Student: The target is the ribonuclease VapC, from the Terrabacteria group.

Target sequence: MIVLDADVIIAHFDASNVHHERAETLLTREIGEDFGANPLTLAEVLVVPARDNRLETVRTALRELEVQELPFPDDTAVKLAELRAATGLKMPDCCVLLTAEHCAARVASFDDRVIQAAITRNVEALSQ

Starting minibinder: MSFDEFKDLFDDAMDEAFEEWLREFFGGDDDDGDDDDLSDEELNRALIQYMFDAMLEVLAKLQ

This is the structural model for those sequences.
Amino acid sequence: MIVLDADVIIAHFDASNVHHERAETLLTREIGEDFGANPLTLAEVLVVPARDNRLETVRTALRELEVQELPFPDDTAVKLAELRAATGLKMPDCCVLLTAEHCAARVASFDDRVIQAAITRNVEALSQ
Amino acid sequence: MSFDEFKDLFDDAMDEAFEEWLREFFGGDDDDGDDDDLSDEELNRALIQYMFDAMLEVLAKLQ
Repeated sequence: MIVLDADVIIAHFDASNVHHERAETLLTREIGEDFGANPLTLAEVLVVPARDNRLETVRTALRELEVQELPFPDDTAVKLAELRAATGLKMPDCCVLLTAEHCAARVASFDDRVIQAAITRNVEALSQ
Repeated sequence: MSFDEFKDLFDDAMDEAFEEWLREFFGGDDDDGDDDDLSDEELNRALIQYMFDAMLEVLAKLQ
């Protein structure tokens, strides 16, 4: 299981994104794995495309990757407070790490802060 | 609007929603002494609602 950060998903579906080729390389290499994202990440990546009438493009990309929705655990509030205190990350990034820890998953992100926090918390991290 | 511009507003809004949720349910206000009666699931659902409401407000401001 690989939990996808929003920046990886955005880079994948937007061919003009500076990280597009990086996302394609990562996702193609890992295509034999299960991909997932939490509900906040999924909403985050859909918002701008929805405004630009490109929602179906992103929904198709998510469907082709078979990205699973990974629900937040019952103790999310406590875990997020602990993660925020330990890492100093913004709340969406805390949500990504919480999901990876709960699912015993690897995290994929292009944000060095997320990668460093994952390493510190013994979560395997994919940055390319 | 670019995703990068949205991301900055989104991150700030999510942090603020988390702090508002903390104040509402754990801020030491004694007239709401019922937060010990709420299940973990109810508290988490409220947090998720706070975050999604904040996302909608960001979208409204960008229109």

Tutor: All the structures and binding changes here are computed predictions, not laboratory measurements.

Student: What does the first edit, L62A, do to the strength of the complex?

Tutor: Nothing notable is predicted. The binder's Leu62, near the end of its second helix, only grazes the target's Arg51, and alanine does likewise, so the longer side chain seems to add little. The starting design remains the current lead.

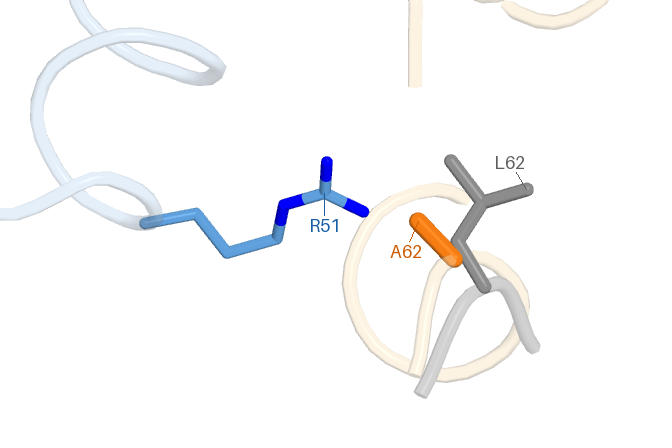
L62A is shown beside target Arg51, with the old side chain gray, the new one orange and the target's residue blue. Throughout, dashed lines are the polar contacts of just the one model drawn; some don't hold up in repeat predictions, and the text doesn't count them.

Student: Do D15W and D40R together give better affinity than the current lead has?

Tutor: No, far poorer predicted affinity, with no reliable placement on the target. Asp15, in the binder's first helix, forms salt bridges with target Arg84 and Lys90 and hydrogen-bonds to the backbone of Met91. Binder Asp40 only brushes target Asp74. Losing the negative charge at 15 is the likelier cause, though the edits aren't separated.

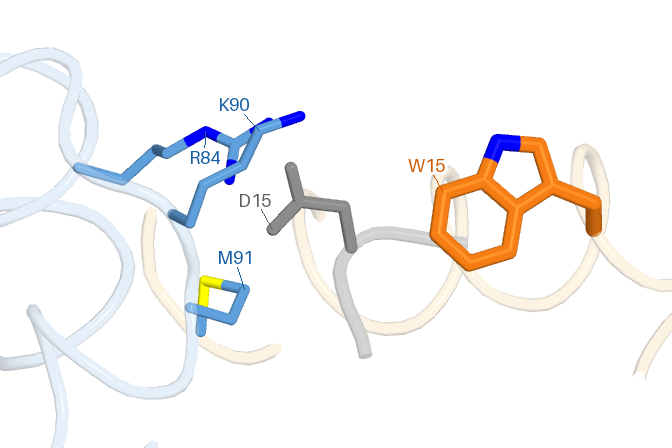
D15W is overlaid on the earlier design's pose, near target Arg84, Lys90 and Met91.

Student: Is the L47Y variant worth synthesizing if my goal is tighter binding?

Tutor: No, it is predicted to bind worse. Leu47, in the binder's second helix, rests against target Ala77. Tyrosine meets target Leu80 instead, and although other contacts form, binder Phe52 loses target Leu40. The larger ring may disturb how the helix sits.

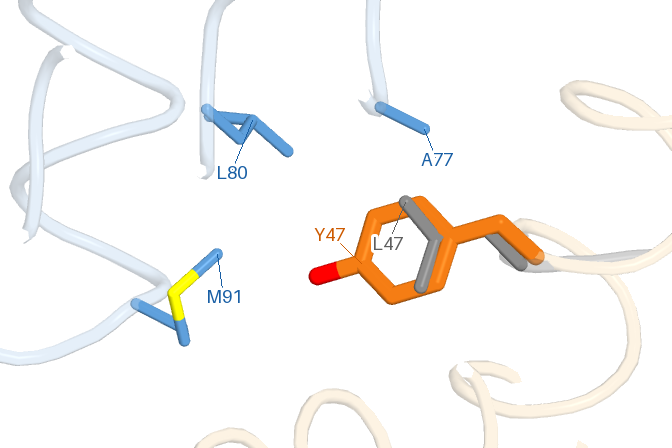
L47Y is shown with target Ala77, Leu80 and Met91.

Student: Would you label D15Q with W21I and F52L a gain, a loss or neutral for binding?

Tutor: A large predicted loss, and the bound arrangement becomes uncertain. Glutamine removes the charge facing target Arg84 and Lys90. The binder also gives up two aromatics: Trp21, against target Ala77, and Phe52, against target Pro39, Leu40 and Ala43. Any of these edits could contribute.

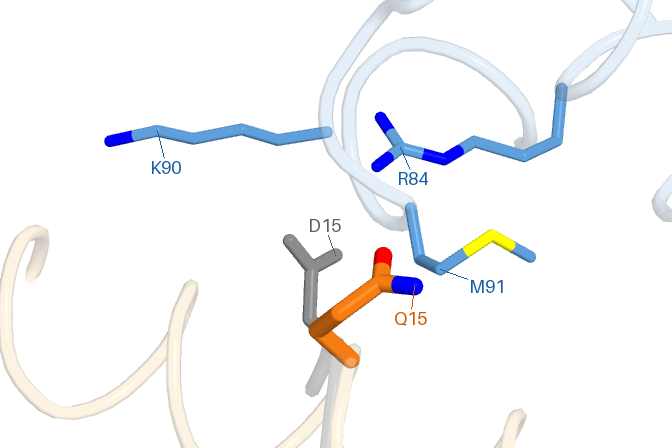
D15Q is shown with target Arg84, Lys90 and Met91.

Student: Real talk, is combining L47R, L59M and Q63V bad news for binding?

Tutor: Yes, predicted binding suffers badly, and no trustworthy complex emerges. In the current lead, Leu59 lies against target Val47 and Arg51, while the binder's terminal Gln63 hardly reaches Arg51. Arginine at 47 would put a long, charged side chain by the target's nonpolar Ala77, a plausible culprit that this step doesn't isolate.

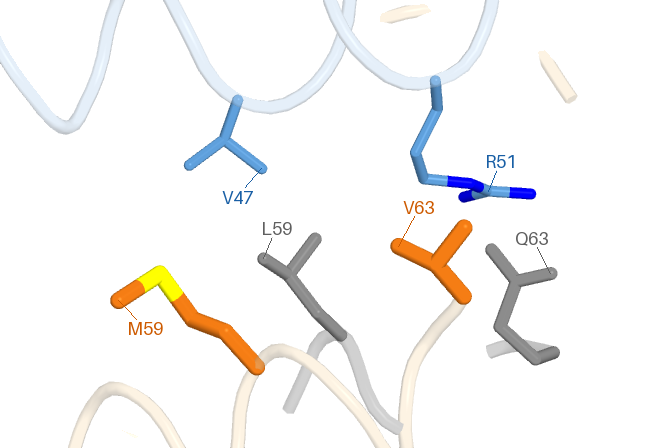
L59M and Q63V are overlaid on the earlier design's pose, near target Val47 and Arg51.

Student: What do N44R and M55W do to the strength of the complex?

Tutor: They weaken it greatly in the prediction, leaving the binder's position unresolved. Binder Asn44 hydrogen-bonds to the target backbone at Pro73, Asp74 and Ala77, and binder Met55 fits against target Ala43 and Val47. Both replacements are bulkier, so either might crowd the second helix away from the target.

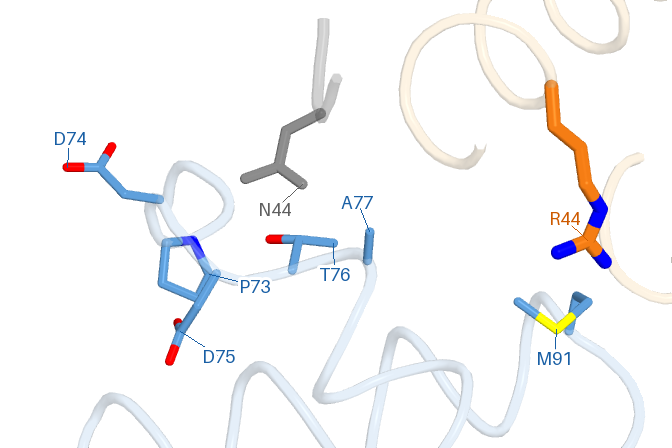
N44R is overlaid on the earlier design's pose, near target Pro73 through Ala77 and Met91.

Student: Does F18Y improve on the current lead's affinity?

Tutor: No, predicted affinity is about equal. Phe18, in the binder's first helix, contacts target Ala81 and Met91. Tyrosine keeps Met91 and trades Ala81 for Arg84, which also gains a salt bridge from binder Glu19. The added hydroxyl seems tolerated, but the edit isn't kept.

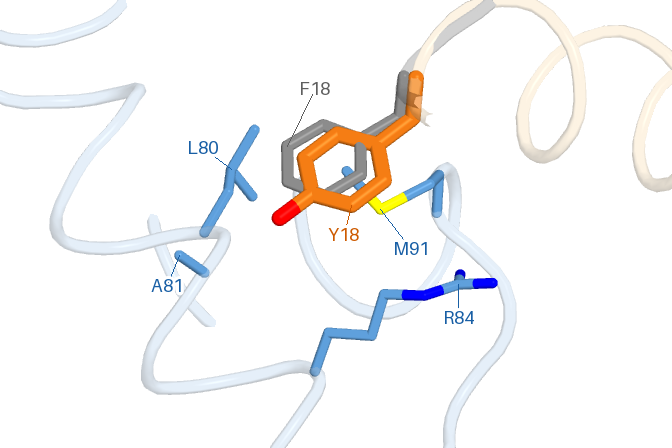
F18Y is shown with target Leu80, Ala81, Arg84 and Met91.

Student: Is D40P worth making for tighter binding?

Tutor: Probably not; computed binding looks unchanged. Aspartate and proline both just skim target Asp74, and binder Phe18 picks up target Arg84. Position 40 lies early in the second helix, where proline is often tolerated.

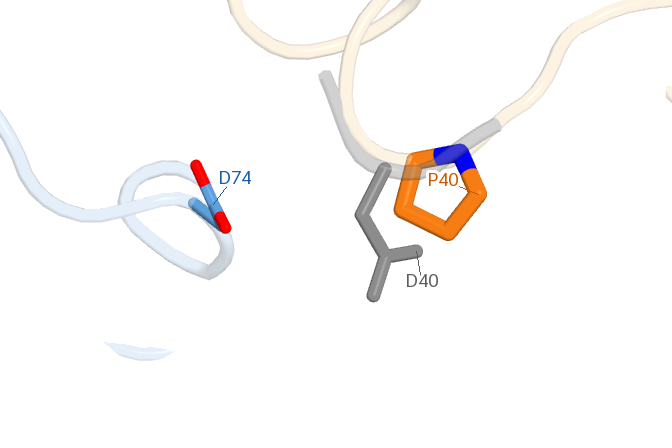
D40P is shown beside target Asp74.

Student: Is N44D a gain, a loss or neutral?

Tutor: A predicted gain, and this variant becomes the current lead. The binder residue's hydrogen bonds shift from the backbone of target Pro73, Asp74 and Ala77 to that of Asp75, Thr76 and Ala77. A target helix begins there, and a helix's first turn has free backbone NH groups that suit a carboxylate. Such capping probably outweighs the repulsion from target Asp75, now close to both Asp44 and Asp40 of the binder.

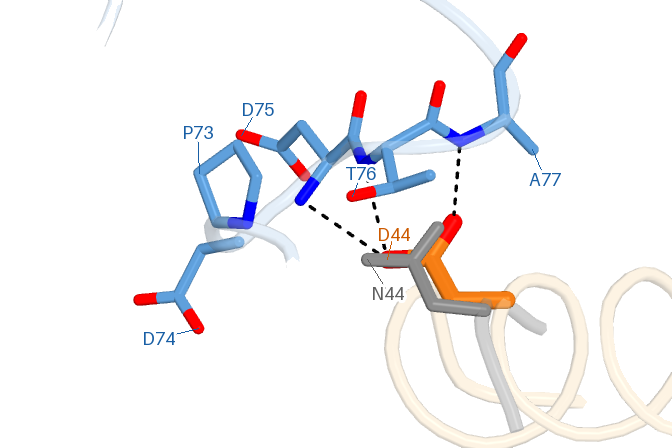
N44D is shown with target Pro73, Asp74, Asp75, Thr76 and Ala77.

Student: Frankly, is F3M bad news for binding?

Tutor: No, the prediction is neutral, so the current lead stays. Phe3, early in the binder's first helix, touches target Ile10 and Glu44, whereas methionine touches Ile10 and Val48. An aromatic ring appears unnecessary here.

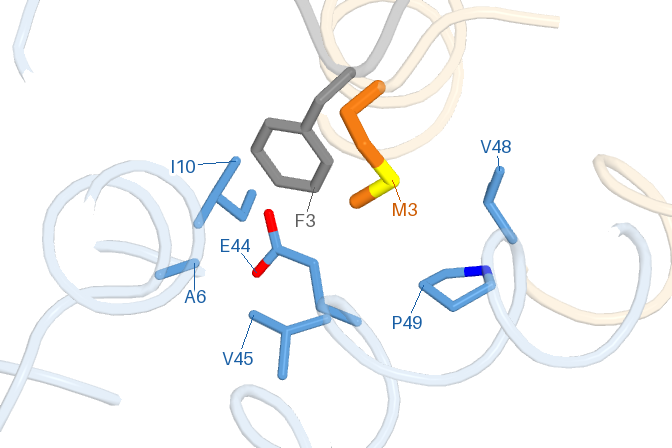
F3M is shown with target residues including Ile10, Glu44 and Val48.

Student: How does F18L affect the strength of the complex?

Tutor: It is predicted to weaken it sharply. Leucine keeps target Arg84 and Met91 but loses Ala81, and new contacts elsewhere don't compensate. Tyrosine also gives up Ala81 without a penalty, so that contact alone can't explain the drop. The likelier lesson is that this spot favors a broad, flat aromatic ring.

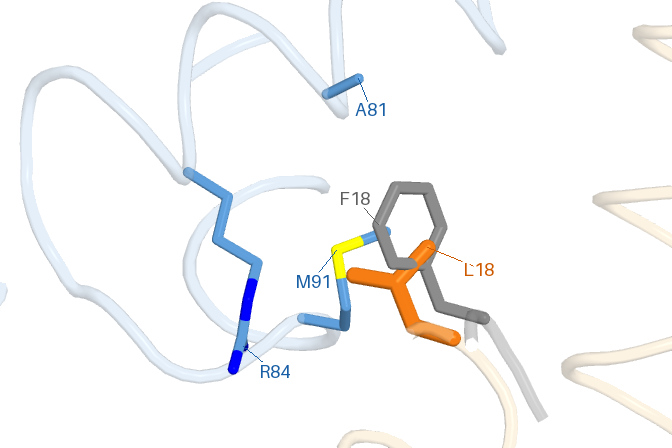
F18L is shown with target Ala81, Arg84 and Met91.

Student: Do F3Q and L59V give better affinity than the current lead has?

Tutor: Yes, better predicted affinity, and both join N44D in the current lead. Binder Gln3 keeps target Ile10 and exchanges Glu44 for Val48. The shorter Val59 holds target Val47 and lets go of Arg51. Methionine at 3 makes the same exchange to no benefit, so the contacts don't clearly explain the gain, and neither edit can take sole credit.

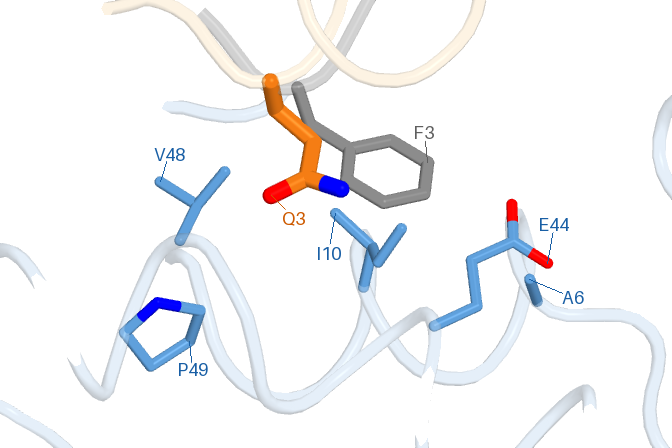
F3Q is shown with target residues including Ile10, Glu44 and Val48.

Student: Would D4S be worth synthesizing for a tighter complex?

Tutor: Probably not; modelled binding is about the same. Neither aspartate nor serine makes a lasting target contact from this first-helix position, so its charge seems to matter little.

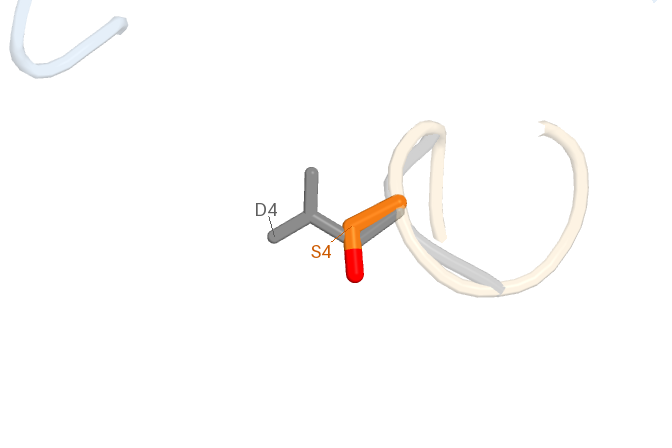
D4S is shown with no target residue close enough to draw.

Student: How would you label A13F: gain, loss or neutral?

Tutor: A large predicted loss. Neither side chain steadily touches the target, so contacts don't explain it. Perhaps a bulky ring in the first helix upsets the binder's own packing.

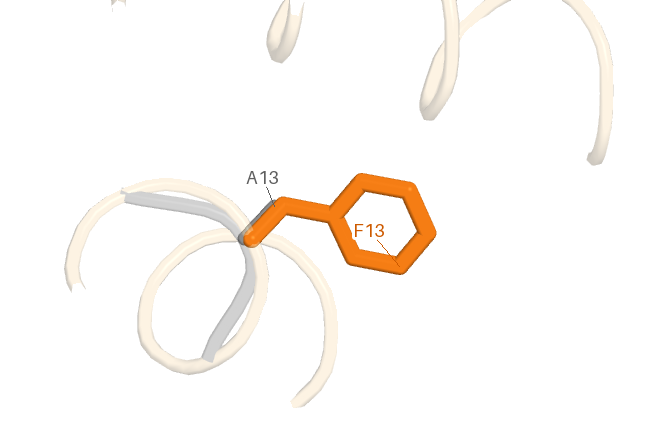
A13F is shown with no target residue near enough to include.

Student: Plainly, are D32E, F52R and V58A together bad news?

Tutor: Yes, predicted binding suffers, and none is kept from this step. Binder Phe52 covers target Pro39 and Leu40, whereas arginine finds no steady partner. Binder positions 32, in the loop, and 58, in the second helix, have none before or after. The binder's Lys7 leaves its salt bridge with target Glu44 for Ala6, Asp7 and Ile10, and binder Phe10 loses target Pro92. The blame can't be pinned on one edit.

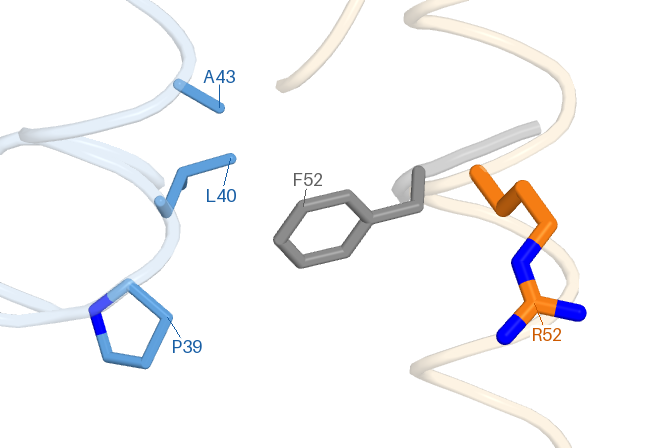
F52R is shown with target Pro39, Leu40 and Ala43.

Student: What do W21F, D37L and F52R do to the strength of the complex?

Tutor: They strengthen it in the prediction, and all three enter the current lead. Binder Phe21 keeps tryptophan's contact with target Ala77 using a smaller ring, while loop position 37 has no stable target contact either way. Arg52 again abandons target Pro39 and Leu40, binder Lys7 again moves from target Glu44 to Ala6 and Asp7, and binder Gln3 gains target Phe13. Since F52R appears in both a loss and a gain, its companion edits probably make the difference, though the contacts don't show how.

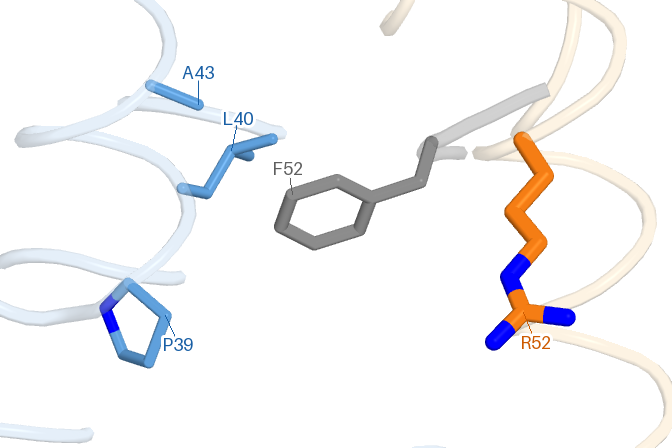
F52R is shown near target Pro39, Leu40 and Ala43.

Student: Which design is best overall?

Tutor: The one carrying F3Q, W21F, D37L, N44D, F52R and L59V. It is predicted to bind far better than the starting design, with a confidently modelled interface.

Its sequence: MSQDEFKDLFDDAMDEAFEEFLREFFGGDDDDGDDDLLSDEELDRALIQYMRDAMLEVVAKLQ

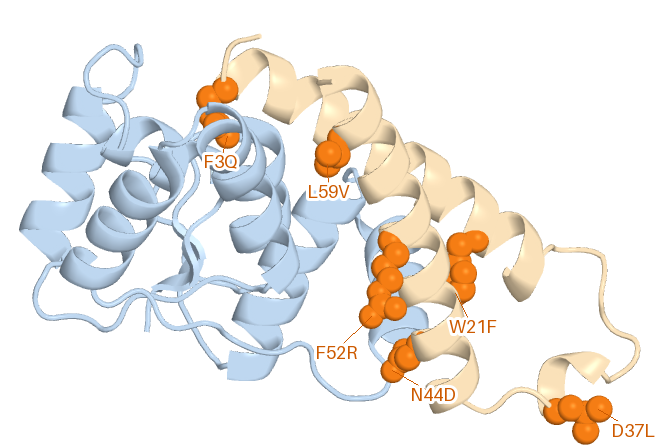
The whole final complex shows the target in pale blue and the binder in pale orange, with side chains that differ from the start as orange spheres.

Student: So what does this target want from a binder?

Tutor: The clearest preferences come from single edits. The predictions favor aspartate at binder position 44, facing the backbone of target Asp75 to Ala77; an aromatic ring at 18, against target Arg84 and Met91; and leucine over tyrosine at 47, on target Ala77.

They also appear to favor keeping Asp15, although it only changes alongside other residues. With binder Asp12 and Glu19, it offers acidic partners to target Arg84 and Lys90. Nonpolar contact comes from binder Phe6, Phe10 and Met14, none of them varied, around target Leu40, Val47, Val48 and Pro92. Smaller side chains, Gln3, Phe21 and Val59, do well in combination, and the ring at 52 can be spared in some contexts.

The predictions argue against leucine at 18 and phenylalanine at 13, even though 13 makes no steady contact. More tentatively, they disfavor removing the charge at 15 or putting arginine at 44 or 47, where the target seems to prefer a short carboxylate and a modest nonpolar side chain, respectively.